Researcher: The target is a WG repeat-containing protein from Campylobacter coli, possibly a single domain of it: IWDFREGLARVELNGKYGFIDKNGEFAIKPKFDSIWDFSEGLASVGLNGKIGLIDKSGKFVIKPKFDYVWSFGEGLVAVKLNGKYGFIDKSGEFVIEPIFDDIYY

The starting design is a 92-residue minibinder: MSLREELVELLESMSKEEASAFASILPFFSGRESEKPEEYIELFFSMPKKFNLSKELVEKIYKVASRLLKKSGNPEALQAFKDEFEEKYLKQ

Co-folded model of the target and the binder:
Amino acid sequence: IWDFREGLARVELNGKYGFIDKNGEFAIKPKFDSIWDFSEGLASVGLNGKIGLIDKSGKFVIKPKFDYVWSFGEGLVAVKLNGKYGFIDKSGEFVIEPIFDDIYY
Amino acid sequence: MSLREELVELLESMSKEEASAFASILPFFSGRESEKPEEYIELFFSMPKKFNLSKELVEKIYKVASRLLKKSGNPEALQAFKDEFEEKYLKQ
């Protein structure tokens, strides 16, 4: 049973990840090393050790360049780059550059 | 005021160490399903003790974190977060 979020569900084929629609057809063909669920029309995806952000068509809104990406909605996206936290908008422009140390972990 | 503006203003009003602590826990409020709400609620409330934060600052942080948690679409987690805040900071 697939876990659909915003009409798409994560799927793995041959060690790569993509998304299927409710008809079971690939909405985004498997090509990513890792994926996260869609939230507000965006999903985090991993490619070659970096994380980017895609829309529901599979187009990069943010090309893979961050260690981690978390989307909160309202155009606010947290990122981790070189061990530091920062914040960007959906276009990839820094709201706050990565200056905050990861002091919890 | 937008969540973005509130978060920026809040983080800029803290020391870098305080802001780093808050930023380090913010990803847990992104609505990812792999973690139980009580665990990251507990983590959130350990921060004021560690940094001896003022009640006023904790209230500001709580408001931002609550908006993030509300966006995650988990009303049980949001209620548990509110109950814990009320117990720890409204029962003085």

Modeller: Every structure and outcome here is a computed prediction, with no experiment to confirm it.

Researcher: In the first step, does the binder mutation F51→L make the association less stable?

Modeller: Yes, the predicted association is less stable, and the variant has no reliable placement on the target. Binder F51, in helix 3, makes no consistent target contact, so the interface offers no explanation. The starting design remains the parent sequence, the best so far, on which each step builds.

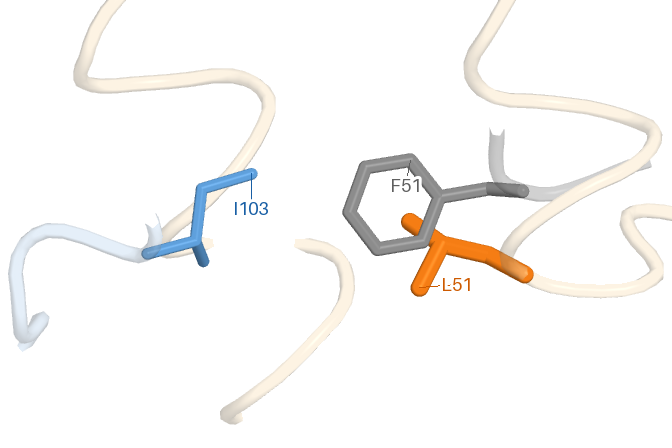
F51→L near target I103, with the old side chain gray, the new one orange and target residues blue. The close-ups each come from a single predicted structure, whose polar contacts are dashed; the text follows the consensus of the predictions, so the two can differ.

Researcher: Tell me if K16→A compromises binding.

Modeller: Yes, predicted binding is compromised, so lysine stays. Binder K16, in helix 2, only grazes target I99 and F100. Alanine lacks its reach and charge, but with the variant's position uncertain, the cause is unclear.

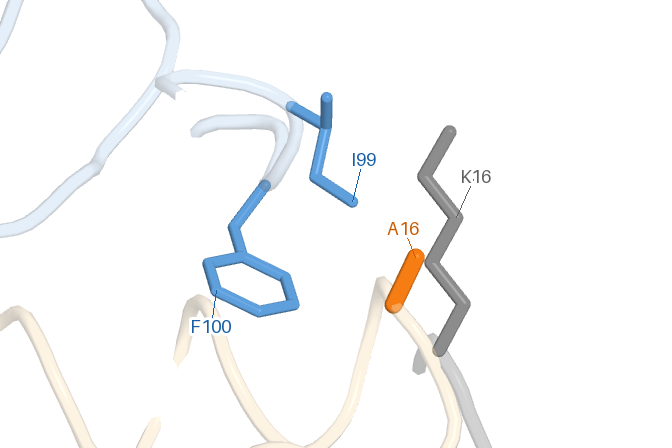
K16→A with target I99 and F100.

Researcher: Is the L7→Q/R67→P variant an upgrade or a downgrade?

Modeller: A predicted downgrade, with no dependable binding arrangement, and it is dropped. Binder L7, in helix 1, rests against target L76 and F87, a greasy patch ill suited to polar glutamine. Binder R67 forms a salt bridge with target E74; proline cannot, and may also kink helix 4. Either mutation could be responsible.

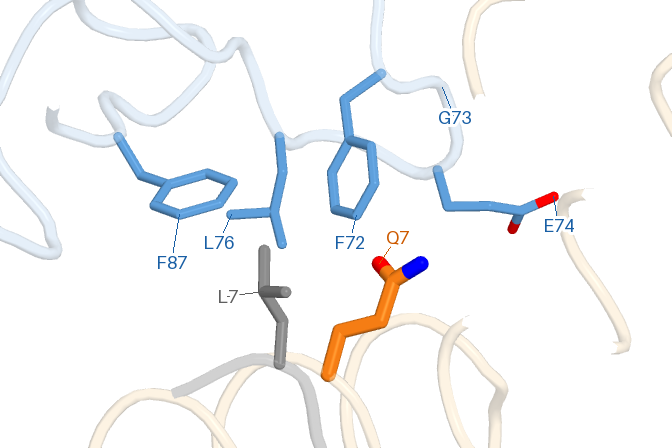
L7→Q with target F72, E74, L76 and F87.

Researcher: After R32→H/E33→R, does the binder hold the target more or less avidly?

Modeller: Less avidly, the prediction suggests, so neither is kept. In a binder loop, R32 brushes target W36, S44 and W70, while E33 pairs with target R5. Arginine at 33 would turn that attraction into repulsion, though the variant's placement is uncertain and the mutations can't be separated.

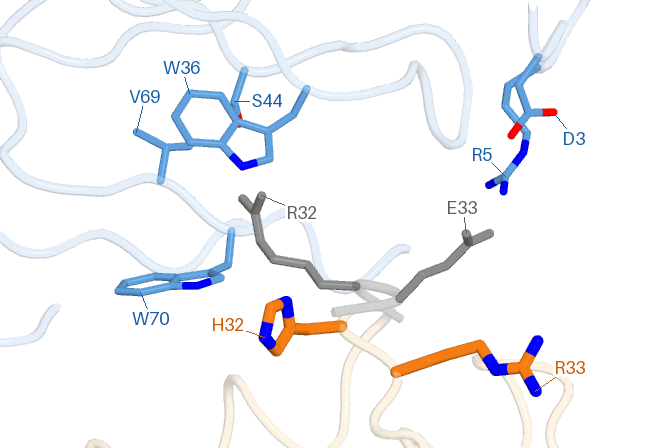
R32→H/E33→R with target R5, W36, S44 and W70.

Researcher: Does S30→Y impair binding?

Modeller: Yes, modelled binding is impaired, and serine stays. Binder S30, in helix 2, sits against target F72. The variant finds no convincing fit, perhaps because a tyrosine ring needs more room than this spot offers.

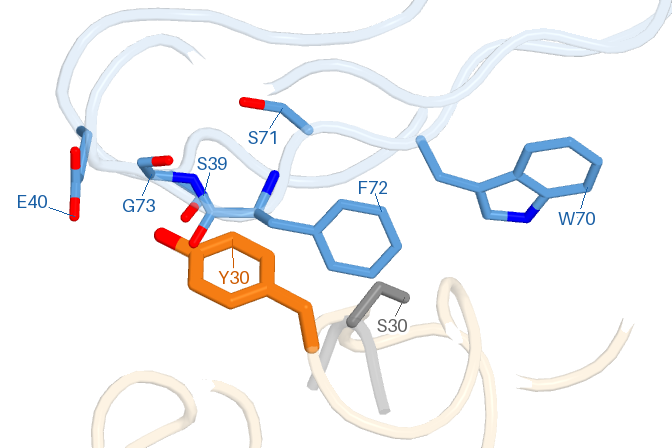
S30→Y overlaid on the parent pose, with target W70, S71 and F72.

Researcher: Should L43→Y/R67→K be avoided?

Modeller: Yes, predicted binding drops, and the pair is set aside. Binder L43, in helix 3, leans on target Y104, and tyrosine adds bulk there. Lysine at 67 keeps the charge that suits target E74, with a shorter reach. Without a trustworthy complex, I can't blame either alone.

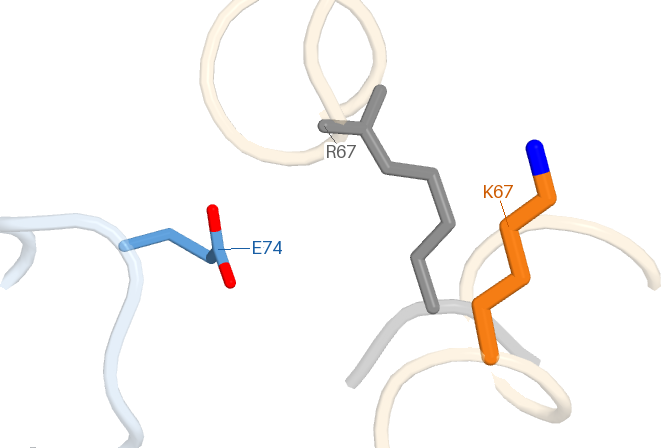
R67→K with target E74.

Researcher: Does R32→E/L43→R destabilize the association?

Modeller: Yes, it is computed to be less stable, with no well-defined docking, so the parent sequence stands. Glutamate reverses the binder's charge beside target W36 and W70, whose rings generally prefer cations. Arginine replaces leucine's nonpolar contact with target Y104. Either might contribute.

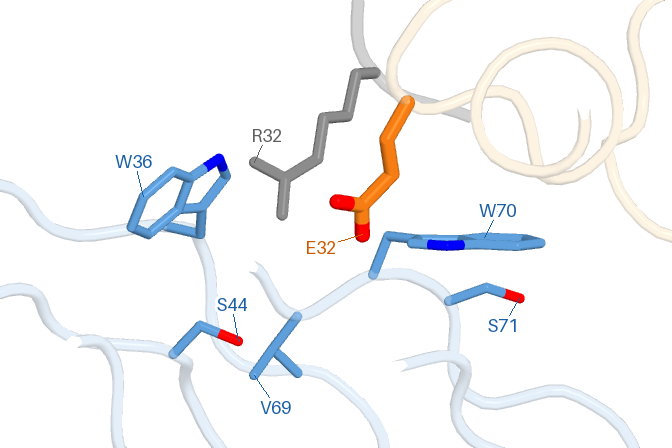
R32→E with target W36, S44 and W70.

Researcher: Tell me if F28→L/E33→D compromises binding.

Modeller: It does in the prediction, and both are discarded. Binder F28, in helix 2, lies against target Y105, and leucine gives up its aromatic face. Aspartate keeps the charge of binder E33 but may fall short of target R5. The variant's placement is too doubtful to check either idea.

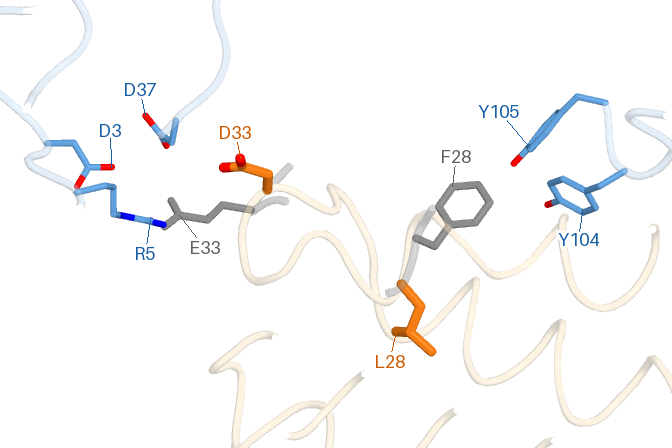
F28→L/E33→D overlaid on the parent pose, with target R5, D37, Y104 and Y105.

Researcher: For binding, is L11→M/R32→A an upgrade or a downgrade?

Modeller: A computed downgrade, leaving the parent sequence unchanged. Binder L11, in helix 1, nestles among target F87, I96 and F100, where more flexible methionine may fit less snugly. Alanine would lose the light contacts of binder R32. No credible complex emerges to tell these apart.

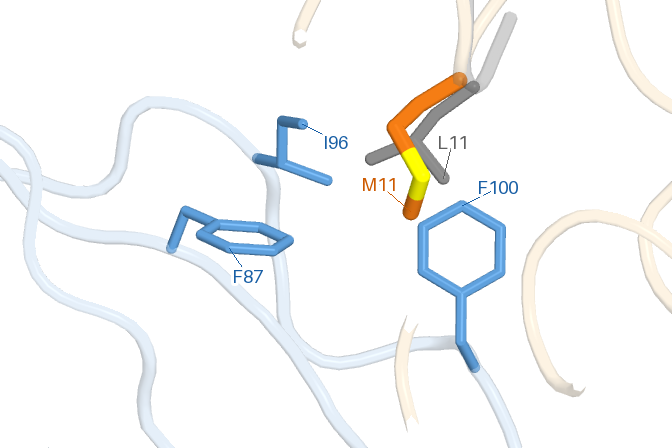
L11→M with target F87, I96 and F100.

Researcher: With L43→Q alone, is the target bound more or less avidly?

Modeller: Less avidly, the model suggests, so leucine stays. Glutamine puts a polar amide where binder L43 meets target Y104. That may weaken the contact or disturb helix 3, but the variant's position is unresolved.

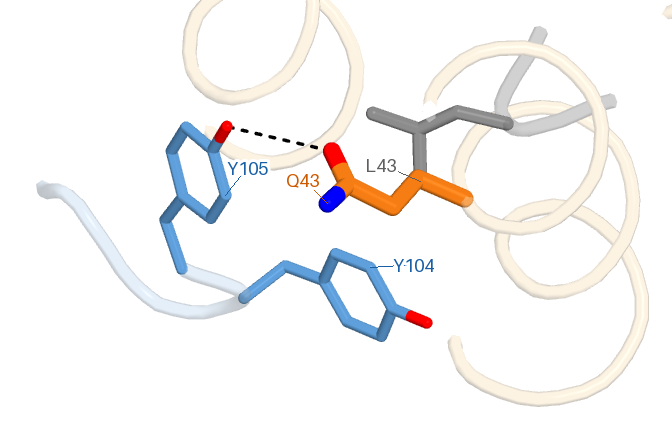
L43→Q with target Y104 and Y105.

Researcher: Does L68→V/K91→N impair binding?

Modeller: No, it greatly improves predicted binding, and this becomes the parent sequence. In binder helix 4, V68 touches target F72 just as leucine did. Position 91, in the tail, has no consistent target contact either way. Elsewhere, binder S24 and P27 gain target Y85, and binder L26 gains target F72, while binder L7 and L11 lose target L76 and I96, respectively. The smaller valine may let helix 2 settle against the aromatic rings, though neither mutation is tested alone.

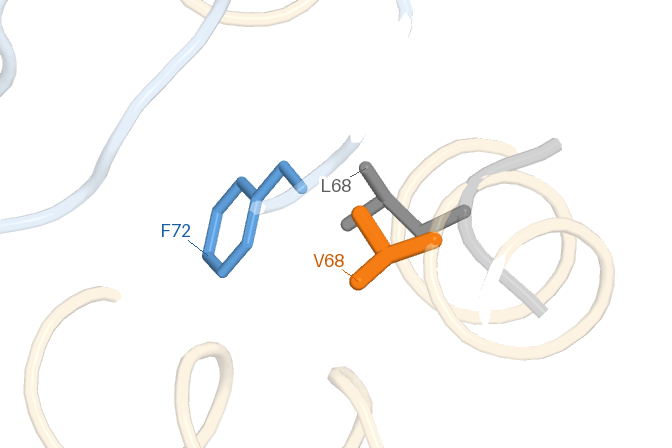
L68→V with target F72.

Researcher: Should S20→E be avoided?

Modeller: Yes, predicted binding drops sharply, and serine is retained. Binder S20, in helix 2, tucks against target F100, D101 and I103 and hydrogen-bonds to the backbone of D101. Glutamate is larger and brings negative charge toward an aspartate, which may be why the variant has no reliable fit.

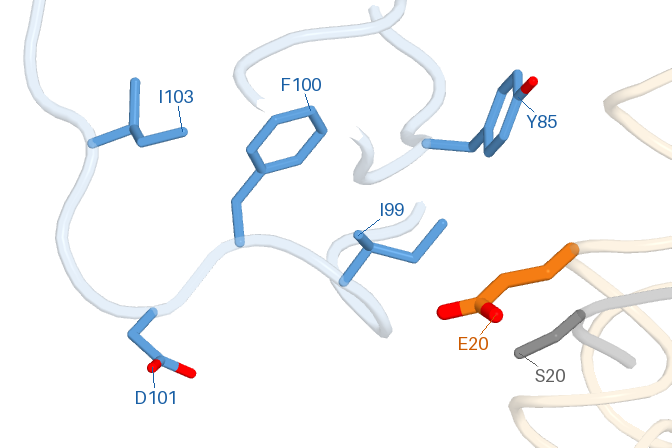
S20→E with target F100, D101 and I103.

Researcher: Does L3→R/R4→N make the association less stable?

Modeller: Yes, far less stable in the prediction, so both are rejected. In helix 1, binder L3 contacts target E74 and L76, and binder R4 lies against target V95 and pairs with D89. The mutations put a charge beside a nonpolar leucine and remove the aspartate's partner. Both could hurt, but the variant's docking is uncertain.

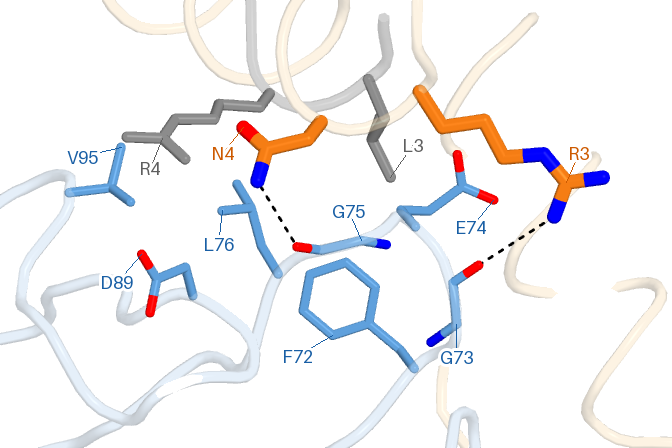
L3→R/R4→N with target E74, L76, D89 and V95.

Researcher: Tell me if K71→N compromises binding.

Modeller: It doesn't; it strengthens predicted binding and joins the parent sequence. Binder K71, in helix 4, rests against target E74. Asparagine instead hydrogen-bonds to E74 and the backbone of target F72, and sits against G73. Its short amide seems well matched to this exposed backbone. Meanwhile binder A23 trades target F87 for Y85, and binder L43 loses target Y104.

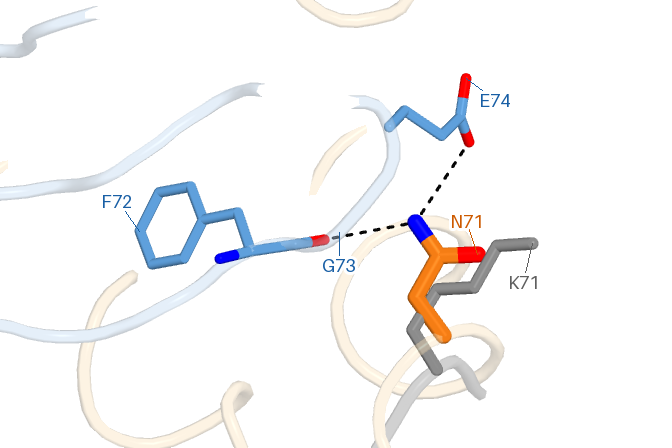
K71→N with target F72, G73 and E74.

Researcher: Is L43→K an upgrade or a downgrade?

Modeller: Neither; it is a predicted sideways move and isn't carried forward. Binder L43 now only skims target Y105. Lysine lies against that tyrosine and forms a hydrogen bond involving backbone, without evident benefit. Since glutamine fared worse in an earlier parent sequence, tolerance here may depend on the side chain or its surroundings.

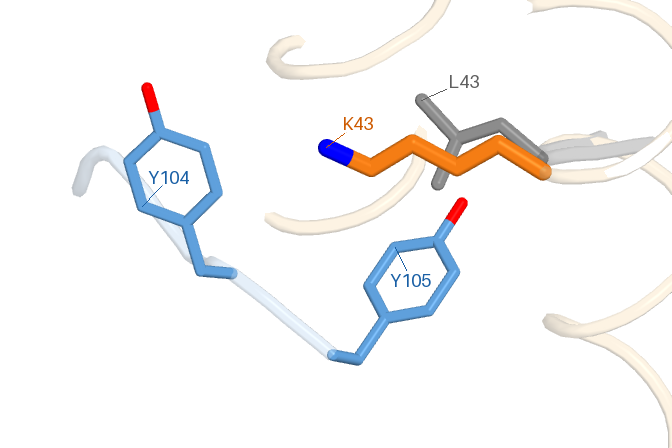
L43→K with target Y104 and Y105.

Researcher: After E33→W, does the binder bind more or less avidly?

Modeller: Much less avidly, by prediction, so glutamate stays. Binder E33 now sits near the like-charged target D37, yet removing that charge doesn't help. Tryptophan finds no lasting partner. Binder L7 gains target I96, but binder L11 loses target F87, and binder S20 loses its close fit with target F100 and D101. The loop may influence how the helices sit.

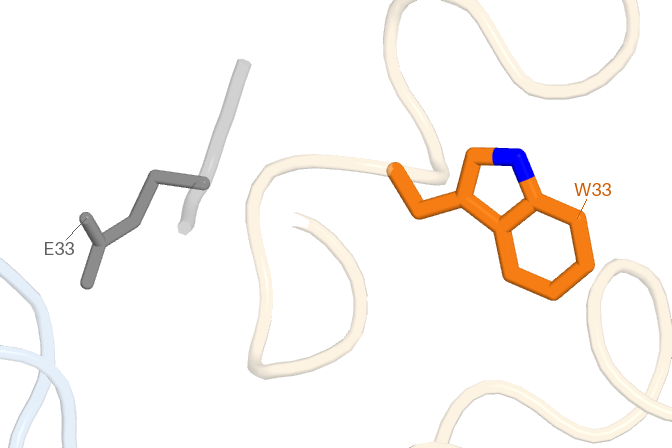
E33→W, with the old binder overlaid on the new pose.

Researcher: Does V8→A/A19→W impair binding?

Modeller: Yes, modelled binding is badly impaired, and neither is kept. In helix 1, alanine loses binder V8's contact with target I96. In helix 2, binder A19 touches target F100, and tryptophan reaches F87 too. Binder S30 and R67 gain contact with target W70 and E74, respectively. However, binder R4 loses its salt bridge to target D89, and binder S20 loosens from target F100 and D101. The large ring may prop the helix away, though V8→A could share the blame.

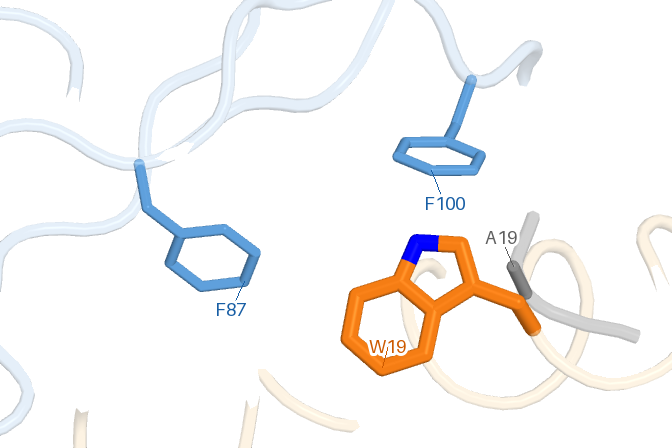
A19→W with target F87 and F100.

Researcher: Should I25→V/E33→S be avoided?

Modeller: Yes, predicted binding falls steeply, so the parent sequence holds. Binder I25, in helix 2, presses on target Y105, whereas shorter valine only grazes target Y104. Serine at 33 removes the charge near target D37 but makes no consistent contact. Binder R67 fits closer to target E74, evidently without compensating. Either mutation could explain the loss.

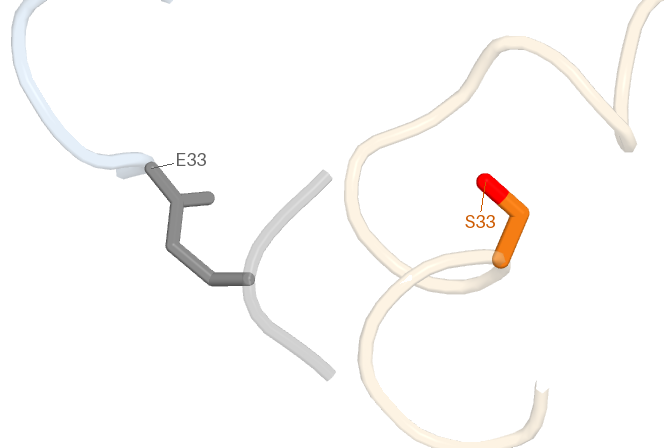
I25→V/E33→S, with the old binder overlaid on the new pose.

Researcher: Which design is best overall?

Modeller: The one carrying L68→V/K71→N/K91→N, with a confidently modelled interface and far better predicted binding than the start: MSLREELVELLESMSKEEASAFASILPFFSGRESEKPEEYIELFFSMPKKFNLSKELVEKIYKVASRVLKNSGNPEALQAFKDEFEEKYLNQ

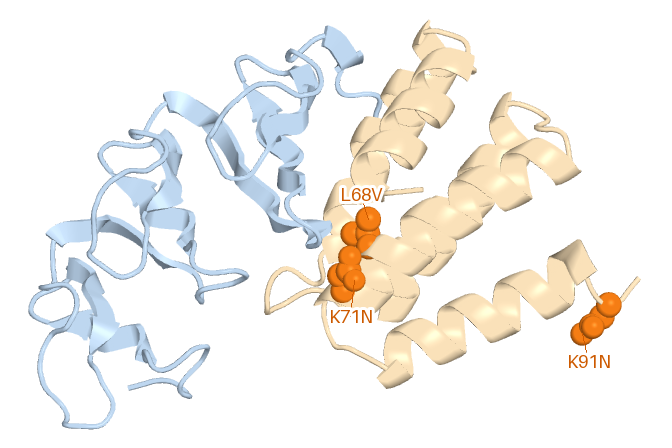
The final complex, with the target pale blue, the binder pale orange and side chains that differ from the start as orange spheres.

Researcher: What does this target want from a binder?

Modeller: The predictions favor nonpolar side chains over its hydrophobic strands. Binder L3, L7, V8 and L11 cover target L76, F87, I96 and F100. Binder A19, A23, I25, L26 and P27 meet the aromatic surface of target W70, F72, Y85, F100 and Y105, with V68 also against F72.

They also favor short polar residues that reach target backbone: binder S20 at D101, S24 at D101 and I103, and N71 at F72. Binder R4 and R67 supply positive partners for target D89 and E74.

The predictions argue against a large acidic residue at binder position 20, a bulky ring at 30, and leucine replacing F51 or alanine replacing K16 despite their scant contacts. Every variant that replaces binder E33 also fares worse, though only tryptophan is tested alone. Bulk at 19 and polar residues at 3 and 7 look unfavorable too, but that evidence comes from paired mutations.